Editing a helical minibinder against an insect survivin

The starting design was a 92-residue minibinder whose first and third helices lay along the long C-terminal helix of its target, baculoviral IAP repeat-containing protein 5 (survivin), isoform X1, from Orussus abietinus.

Target sequence: MSDSEINAILNVFCSQIENTFWKGGRLETYDHWPFKSSTNGCNPELMASAGFVAIGGEEEPDLVECFICLKQLDGWEANDNPWFEHHKHMPTCPFIALNKQNELTWTIEDFLHLLRDYYANRLARDMNQMLQKVKEKTCSLSKEIPKLYKNLPVET

Starting binder sequence: AIEQFKEAIKELENLLEILKKEYKKSKKESKEFDDILDEMEENIEELKEILKDVENEDPPLFKIAIAFAEFEDFFDDTFKALDKYLELAKKK

Modelled complex:
């Protein structure tokens, strides 16, 4: 990806970089996480370092999502290794491929490549969500429209 | 990305076809209904032109993002037009 393309993406989306792009922001999402002991293999610090955002709230307290690849995982056990589970379930994730959990070690090139994938994956998710909303509405209306005309007067 | 655009356009085309078919069955002509159907058809043609712009090249991400924003606008306009149609048909 060229630097010019990266800059164009930043111009369109840069005002919307969420705090969860950074480890500290991801760590703030773990209020309902079940495994908070520092002796747990999947404690919030290690979960956030592995790129996971806790998204499930009280209803799904162990549901997480990667900030780059958007892979969702649940069913965590106390001694799970978050980085290993991330790699196992999504080996093509750009954050996994970068293999630099400490964001202070990122070069500017590392950051811009991750940012491209951050926006690309969110765009793809938004497009899929739009498609699902369109399908739901067209399915409903396809059934409703013929019913409207069955009772219409034929003559004016 | 492009497959989602294509599928969404096909959903609208199918819906418009159903609406046109049932409108013809009613045998009831109305300038308001004709204008709404024309608006929906024009919006669908604009969506197809946007698709052509991103389909035929390896487009940069920002072009896909702009195309998606335009797609959302035309989908919203089409469903607003359809909602007007359905309200008009119910009121009679």
């Amino acid at each position: 990806m060229s630097d010019s393309e990266i800059n164009a993406i930043l111009n369109v989306f840069c005002s919307q970089i969420e705090n969860t792009f950074w480890k500290g922001g991801r760590l703030e999402t773990y209020d309902h996480w079940p495994f908070k002991s520092s002796t747990n293999g999947c404690n919030p610090e290690l979960m956030a370092s592995a790129g996971f955002v806790a998204i499930g709230g009280e209803e799904e307290p162990d549901l997480v999502e990667c900030f780059i690849c958007l892979k969702q995982l649940d069913g965590w056990e106390a001694n799970d290794n978050p980085w290993f589970e991330h790699h196992k379930h999504m080996p093509t994730c750009p954050f996994i491929a970068l293999n630099k959990q400490n964001e202070l070690t990122w070069t500017i090139e590392d950051f811009l490549h991750l940012l491209r994938d951050y926006y690309a994956n969110r765009l793809a998710r938004d497009m899929n969500q739009m498609l699902q909303k369109v399908k739901e509405k067209t399915c409903s209306l396809s059934k409703e429209i013929p019913k409207l005309y069955k009772n219409l007067p034929v003559e004016t | 990305a492009i497959e989602q655009f294509k599928e969404a356009i096909k959903e609208l085309e199918n819906l418009l076809e159903i609406l046109k078919k049932e409108y013809k069955k009613s045998k009831k002509e109305s300038k308001e209904f004709d204008d709404i159907l024309d608006e929906m058809e024009e919006n669908i043609e604009e969506l197809k032109e946007i698709l052509k712009d991103v389909e035929n090249e390896d487009p940069p991400l920002f072009k896909i993002a702009i195309a998606f924003a335009e797609f959302e606008d035309f989908f919203d306009d089409t469903f607003k037009a359809l909602d007007k149609y359905l309200e008009l048909a119910k009121k009679k």

The binder's first helix followed the target from M127 to Y149, while its third ran from the target's Y119 to L148 and also reached the N-terminal helix. All structures and outcomes here were computed, with each effect judged by how a predictive model rated the interface, and none was measured. Each trial edited the baseline, meaning the best design up to that point. Edits always refer to binder residues.

Trial 1 combined E7→M and F79→H, and gave a far poorer predicted binder. In the baseline, E7 on the first helix formed a salt bridge with the target's K135, and F79 on the third lay against the target's V134, K137, T138 and L141. The variant could not be placed reliably, so its contacts were unknown. Methionine has no charge to pair with lysine, and histidine is more polar than phenylalanine, but the two effects could not be separated.

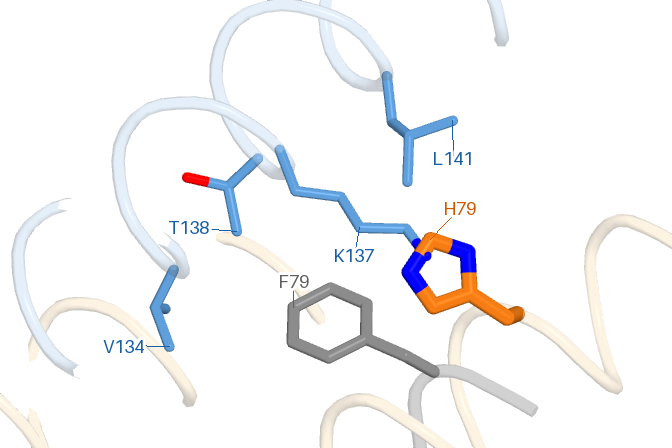
F79→H, with the variant laid onto the earlier pose, showing the old side chain in gray, the new one in orange and target residues V134, K137, T138 and L141 in blue. Throughout, dashed lines are the polar contacts of just the one model drawn; the description keeps to bonds found in a majority of the models.

Trial 2 made K25→R and D83→E, and the modelled interface improved. K25, late in the first helix, had made no lasting contact. Arginine there hydrogen-bonded to the backbone of the target's Y149, L152 and P153 and rested against E155. On the third helix, E83 kept the salt bridge that D83 had made with the target's K137. Arginine's several hydrogen-bond donors suit an exposed loop backbone, which may explain the gain, although neither edit was tested alone. Both entered the baseline.

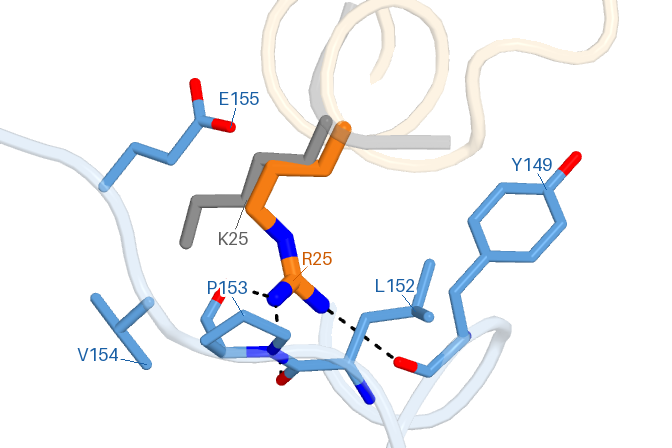
K25→R, with the old binder laid onto the new pose, beside target residues Y149, L152, P153, V154 and E155.

With Q4→L, S26→F, I66→H and F79→E, trial 3 was expected to be a much weaker binder. Q4 had touched the target's L131, S26 its Y149, and I66 its E5 and I9, while F79 covered its V134, K137 and L141. No trustworthy arrangement emerged for the variant. As in trial 1, a polar residue had replaced F79 on a largely nonpolar patch, making it a plausible but unproven cause.

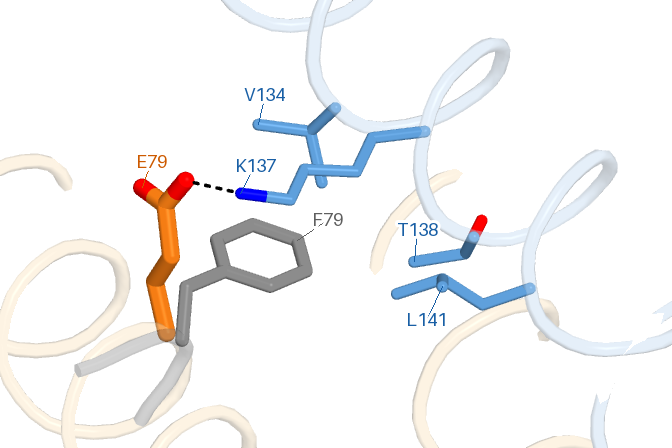
F79→E beside target residues V134, K137, T138 and L141.

Trial 4 brought together R25→K, A65→M, L86→F and K90→R, and predicted binding was about the same. Position 25 lost its hold on the target's loop. On the third helix, M65 reached beyond the target's V12 to Y119 and L123, F86 spread from L148 to L141, E144 and I145, and R90 grazed L148. The new contacts may have offset the loss, or R25 may have mattered less than it seemed. The baseline stayed as it was.

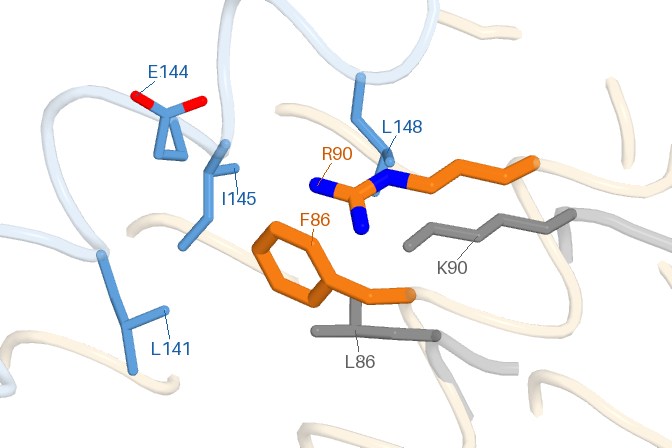
L86→F and K90→R beside target residues L141, E144, I145 and L148.

Trial 5 made the single edit I18→V, with no appreciable change in the modelled interface. Isoleucine on the first helix had leaned on the target's I145, which valine, one carbon shorter, only brushed. That carbon apparently contributed little, and the baseline kept I18.

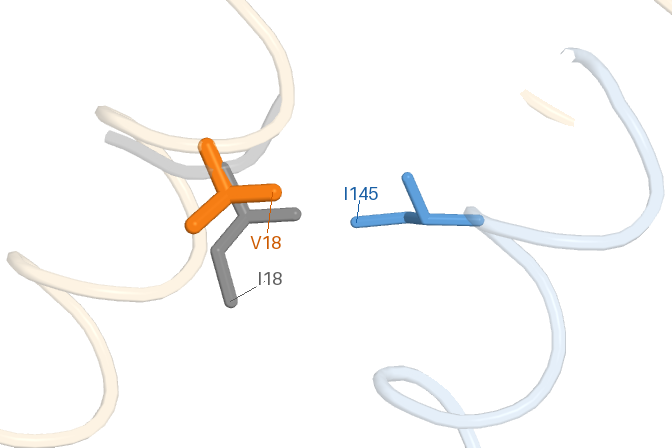
I18→V beside target residue I145.

Trial 6 paired E11→N with S26→R on the first helix and produced a poorer predicted binder. N11 met the target's T138 more fully than E11 had, and R26 still touched the target's Y149. However, the binder's R25 lost its backbone hydrogen bonds to Y149 and L152, and its L15 lost the target's I145. A second arginine may have disturbed its neighbour, though the lost charge at position 11 could also have mattered.

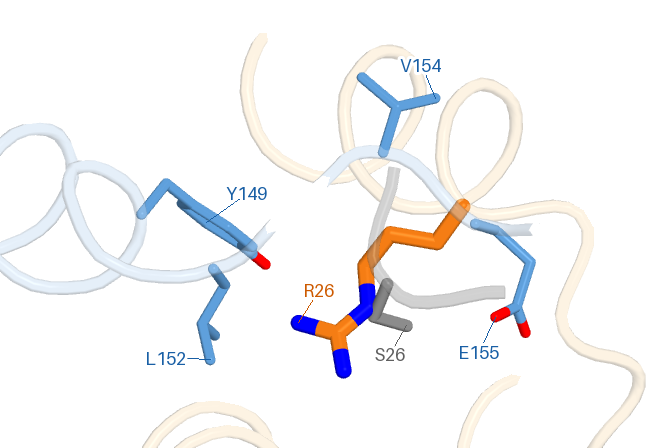
S26→R beside target residues Y149, L152, V154 and E155.

Trial 7 tested Q4→P alone, and the design was expected to be a stronger binder. Glutamine had touched only the target's L131, whereas proline sat against M127, N128 and L131. The binder's E11 also gained contact with the target's V134 and K135. Proline disrupts the middle of a helix but is well tolerated in its first turn, and here its compact ring probably fitted the target's methionine and leucine. P4 joined the baseline.

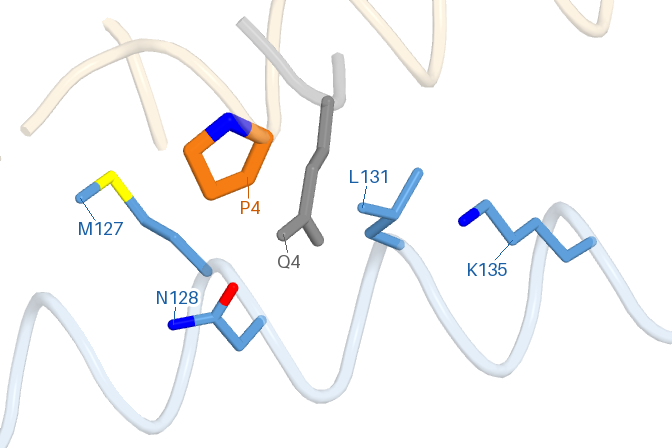
Q4→P beside target residues M127, N128, L131 and K135.

Trial 8 applied I18→V to this new baseline, and predicted binding held level. Valine kept isoleucine's contact with the target's I145, suggesting that either branched side chain could serve. The edit was not adopted.

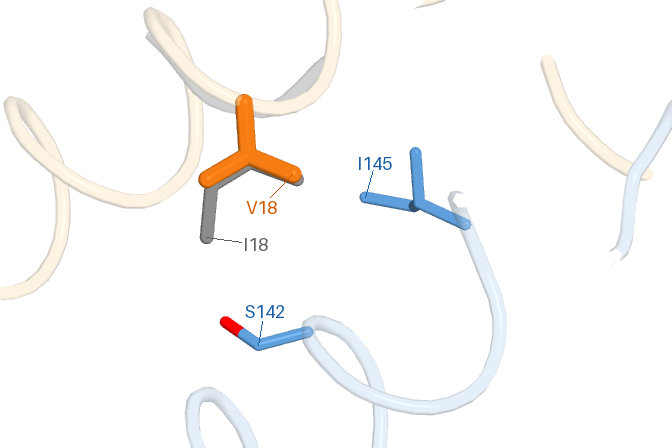
I18→V beside target residues S142 and I145.

In trial 9, with L15→F, the modelled interface deteriorated. Leucine, midway along the first helix, had fitted among the target's T138, L141, S142 and I145. Phenylalanine kept only T138 and L141, and the salt bridge from the binder's E7 to the target's K135 disappeared. The rigid ring probably suited this spot less well than leucine's branched tip, even though both are hydrophobic.

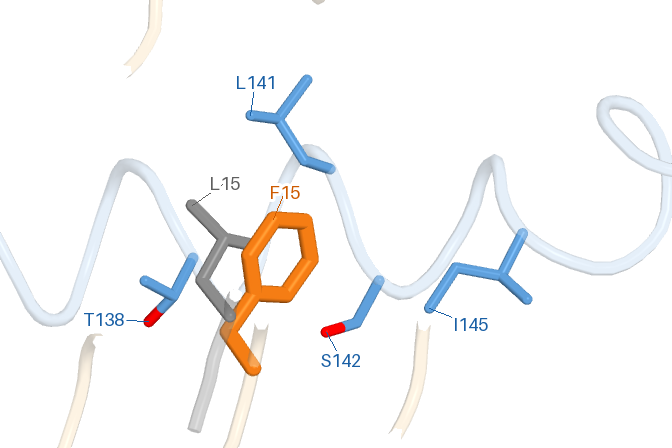
L15→F beside target residues T138, L141, S142 and I145.

Trial 10 introduced E7→F, A8→I, F75→N and L86→I, and the result was a comparable predicted binder. F7 stayed against the target's L131 but could not form the salt bridge with K135. I8 extended from the target's M130 to L131 and V134, while N75 largely withdrew from M130 and V134. I86 kept the target's L148 and added E144. The larger residue at position 8 may have made up for the smaller one at 75. Neither F75 nor the E7 salt bridge was indispensable in this combination, and the baseline was retained.

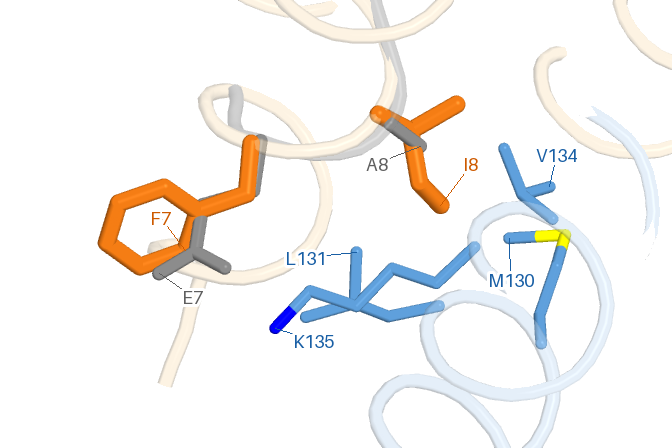
A8→I and E7→F beside target residues M130, L131, V134 and K135.

Trial 11 combined L15→Y, I18→V, L61→M and I66→M, and the modelled interface deteriorated sharply. Y15 lost the target's L141, and V18 only skimmed I145. On the third helix, M61 kept the target's Y119 and A120 but lost F13 and L123, and M66 gave up E5 and I9. Since I18→V had been harmless alone, suspicion fell on the other edits, including another aromatic ring at position 15.

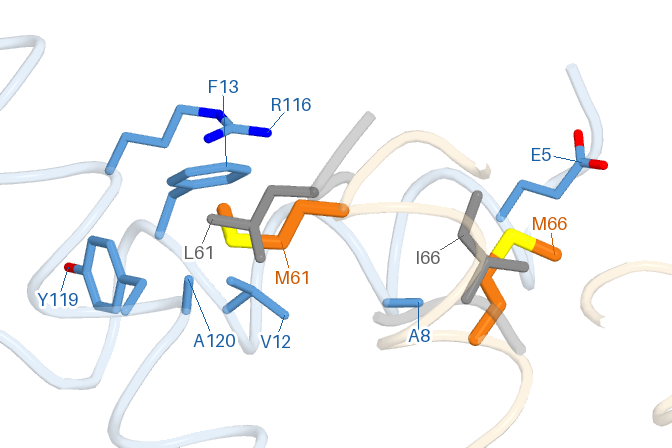
L61→M and I66→M beside target residues E5, A8, V12, F13, R116, Y119 and A120.

Trial 12 made Y23→F and A65→F, giving a design expected to be a weaker binder. Position 23, on the first helix, lost its faint contact with the target's Y149. F65 exchanged the target's V12 for Y119 and L123, while the binder's L61 lost L123 and its I66 lost the target's E5. The ring may have crowded its neighbours where flexible methionine had been tolerated, but the missing tyrosine hydroxyl could not be ruled out.

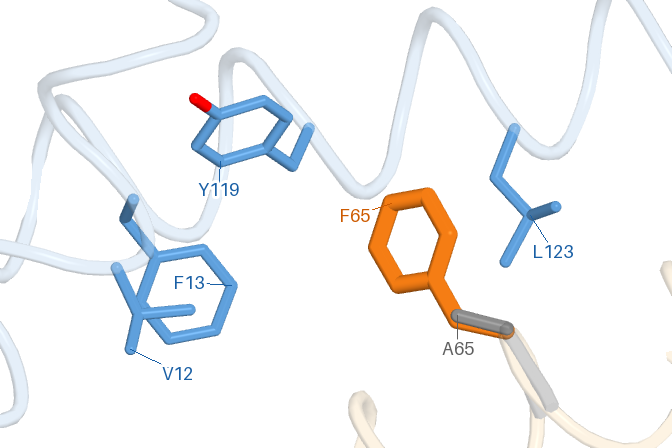
A65→F beside target residues V12, F13, Y119 and L123.

Trial 13 carried E22→Y, A65→M, F75→T and K90→R, and was a better predicted binder. Y22, on the first helix, met the same target residues as glutamate had, I145, P146 and Y149, and an aromatic ring plausibly suits that nonpolar surface better than a carboxylate. M65 shifted from the target's V12 to F13 and L123, and R90 formed a salt bridge with the target's E144. T75 lost the target's M130 and only grazed V134, while the binder's F71 gained M130. No single edit could be credited, and all four entered the baseline.

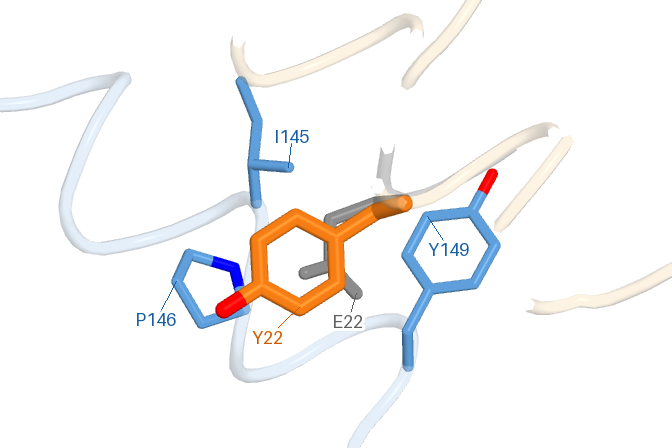
E22→Y beside target residues I145, P146 and Y149.

Trial 14 returned to I18→V, and expected binding strength was essentially unchanged. Valine again touched the target's I145. The salt bridge between the binder's R90 and the target's E144 vanished at no evident cost, suggesting that it contributed little. I18 remained.

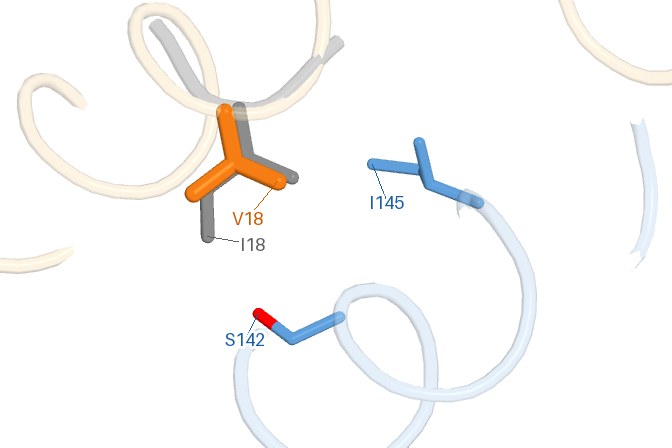
I18→V beside target residues S142 and I145.

Trial 15 tried I64→T on the third helix, and the modelled interface was about as good as before. Isoleucine had touched the target's L123 and M127, and threonine kept only L123. The position seemed to tolerate a smaller, more polar residue, perhaps because other binder residues also covered M127. The edit was left out.

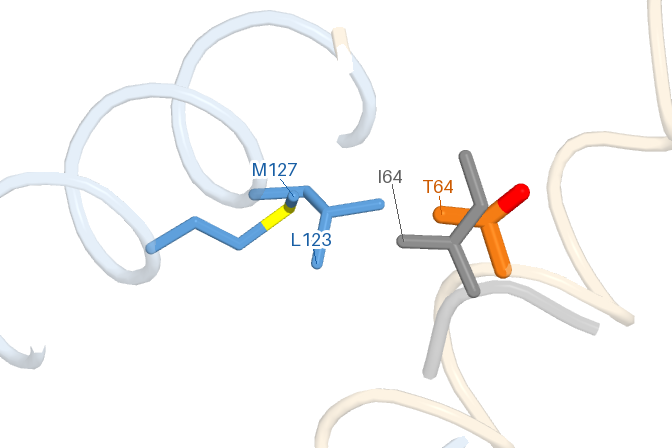
I64→T beside target residues L123 and M127.

Trial 16 paired P4→N with L82→K and yielded a much poorer predicted binder. N4 still touched the target's M127 and L131 but lost N128, and K82, on the third helix, touched the target's L141 as leucine had. These modest changes did not explain so large a drop. Losing the favourable proline and placing a charge against a leucine were both plausible causes.

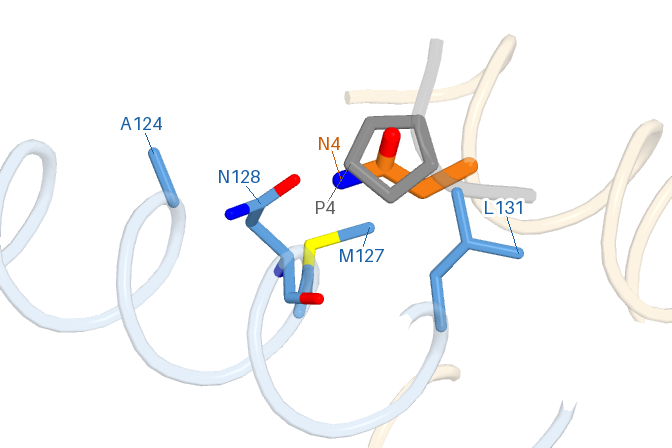
P4→N beside target residues A124, M127, N128 and L131.

The best design overall came from trial 13, carrying Q4→P, E22→Y, K25→R, A65→M, F75→T, D83→E and K90→R. It was a far better predicted binder than the start, with a confidently modelled interface, although R25 and E83 no longer made steady contacts in it.

Final binder sequence: AIEPFKEAIKELENLLEILKKYYKRSKKESKEFDDILDEMEENIEELKEILKDVENEDPPLFKIMIAFAEFEDFTDDTFKALEKYLELARKK

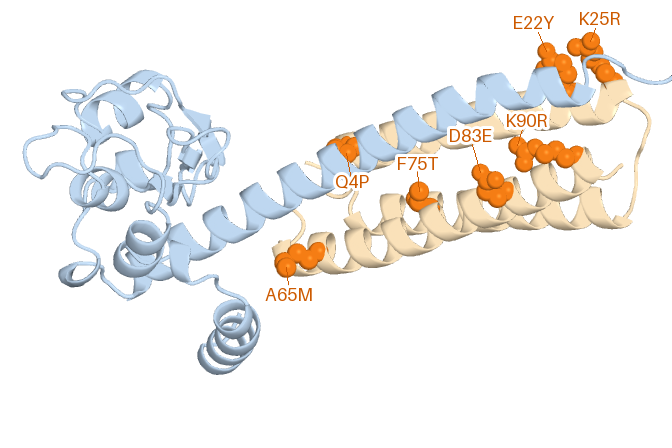
The whole final complex, with the target pale blue, the binder pale orange and side chains that differ from the start as orange spheres.

For this target, the predictions favor mostly nonpolar coverage of the long helix from Y119 to Y149. On the binder's first helix, they favor proline at position 4 against the target's M127 and L131, and leucine at 15 against its T138, L141 and S142. These two preferences were the best supported, each resting on a single edit. Either isoleucine or valine served at 18 against the target's I145, and tyrosine at 22, facing I145, P146 and Y149, was part of a favourable group.

On the third helix, the best model placed L61 against the target's Y119 and A120, M65 against F13 and L123, F68 across L123 to M130, F79 across V134 to L141, and L82 against L141. Binder positions 64 and 75 accepted smaller polar residues, and the salt bridges to the target's K135 and E144 appeared secondary. The predictions argue against aromatic rings at binder position 15 and, less firmly because the edits came in groups, against polar or charged residues at 79 and 82, phenylalanine at 65, and large side chains at 26.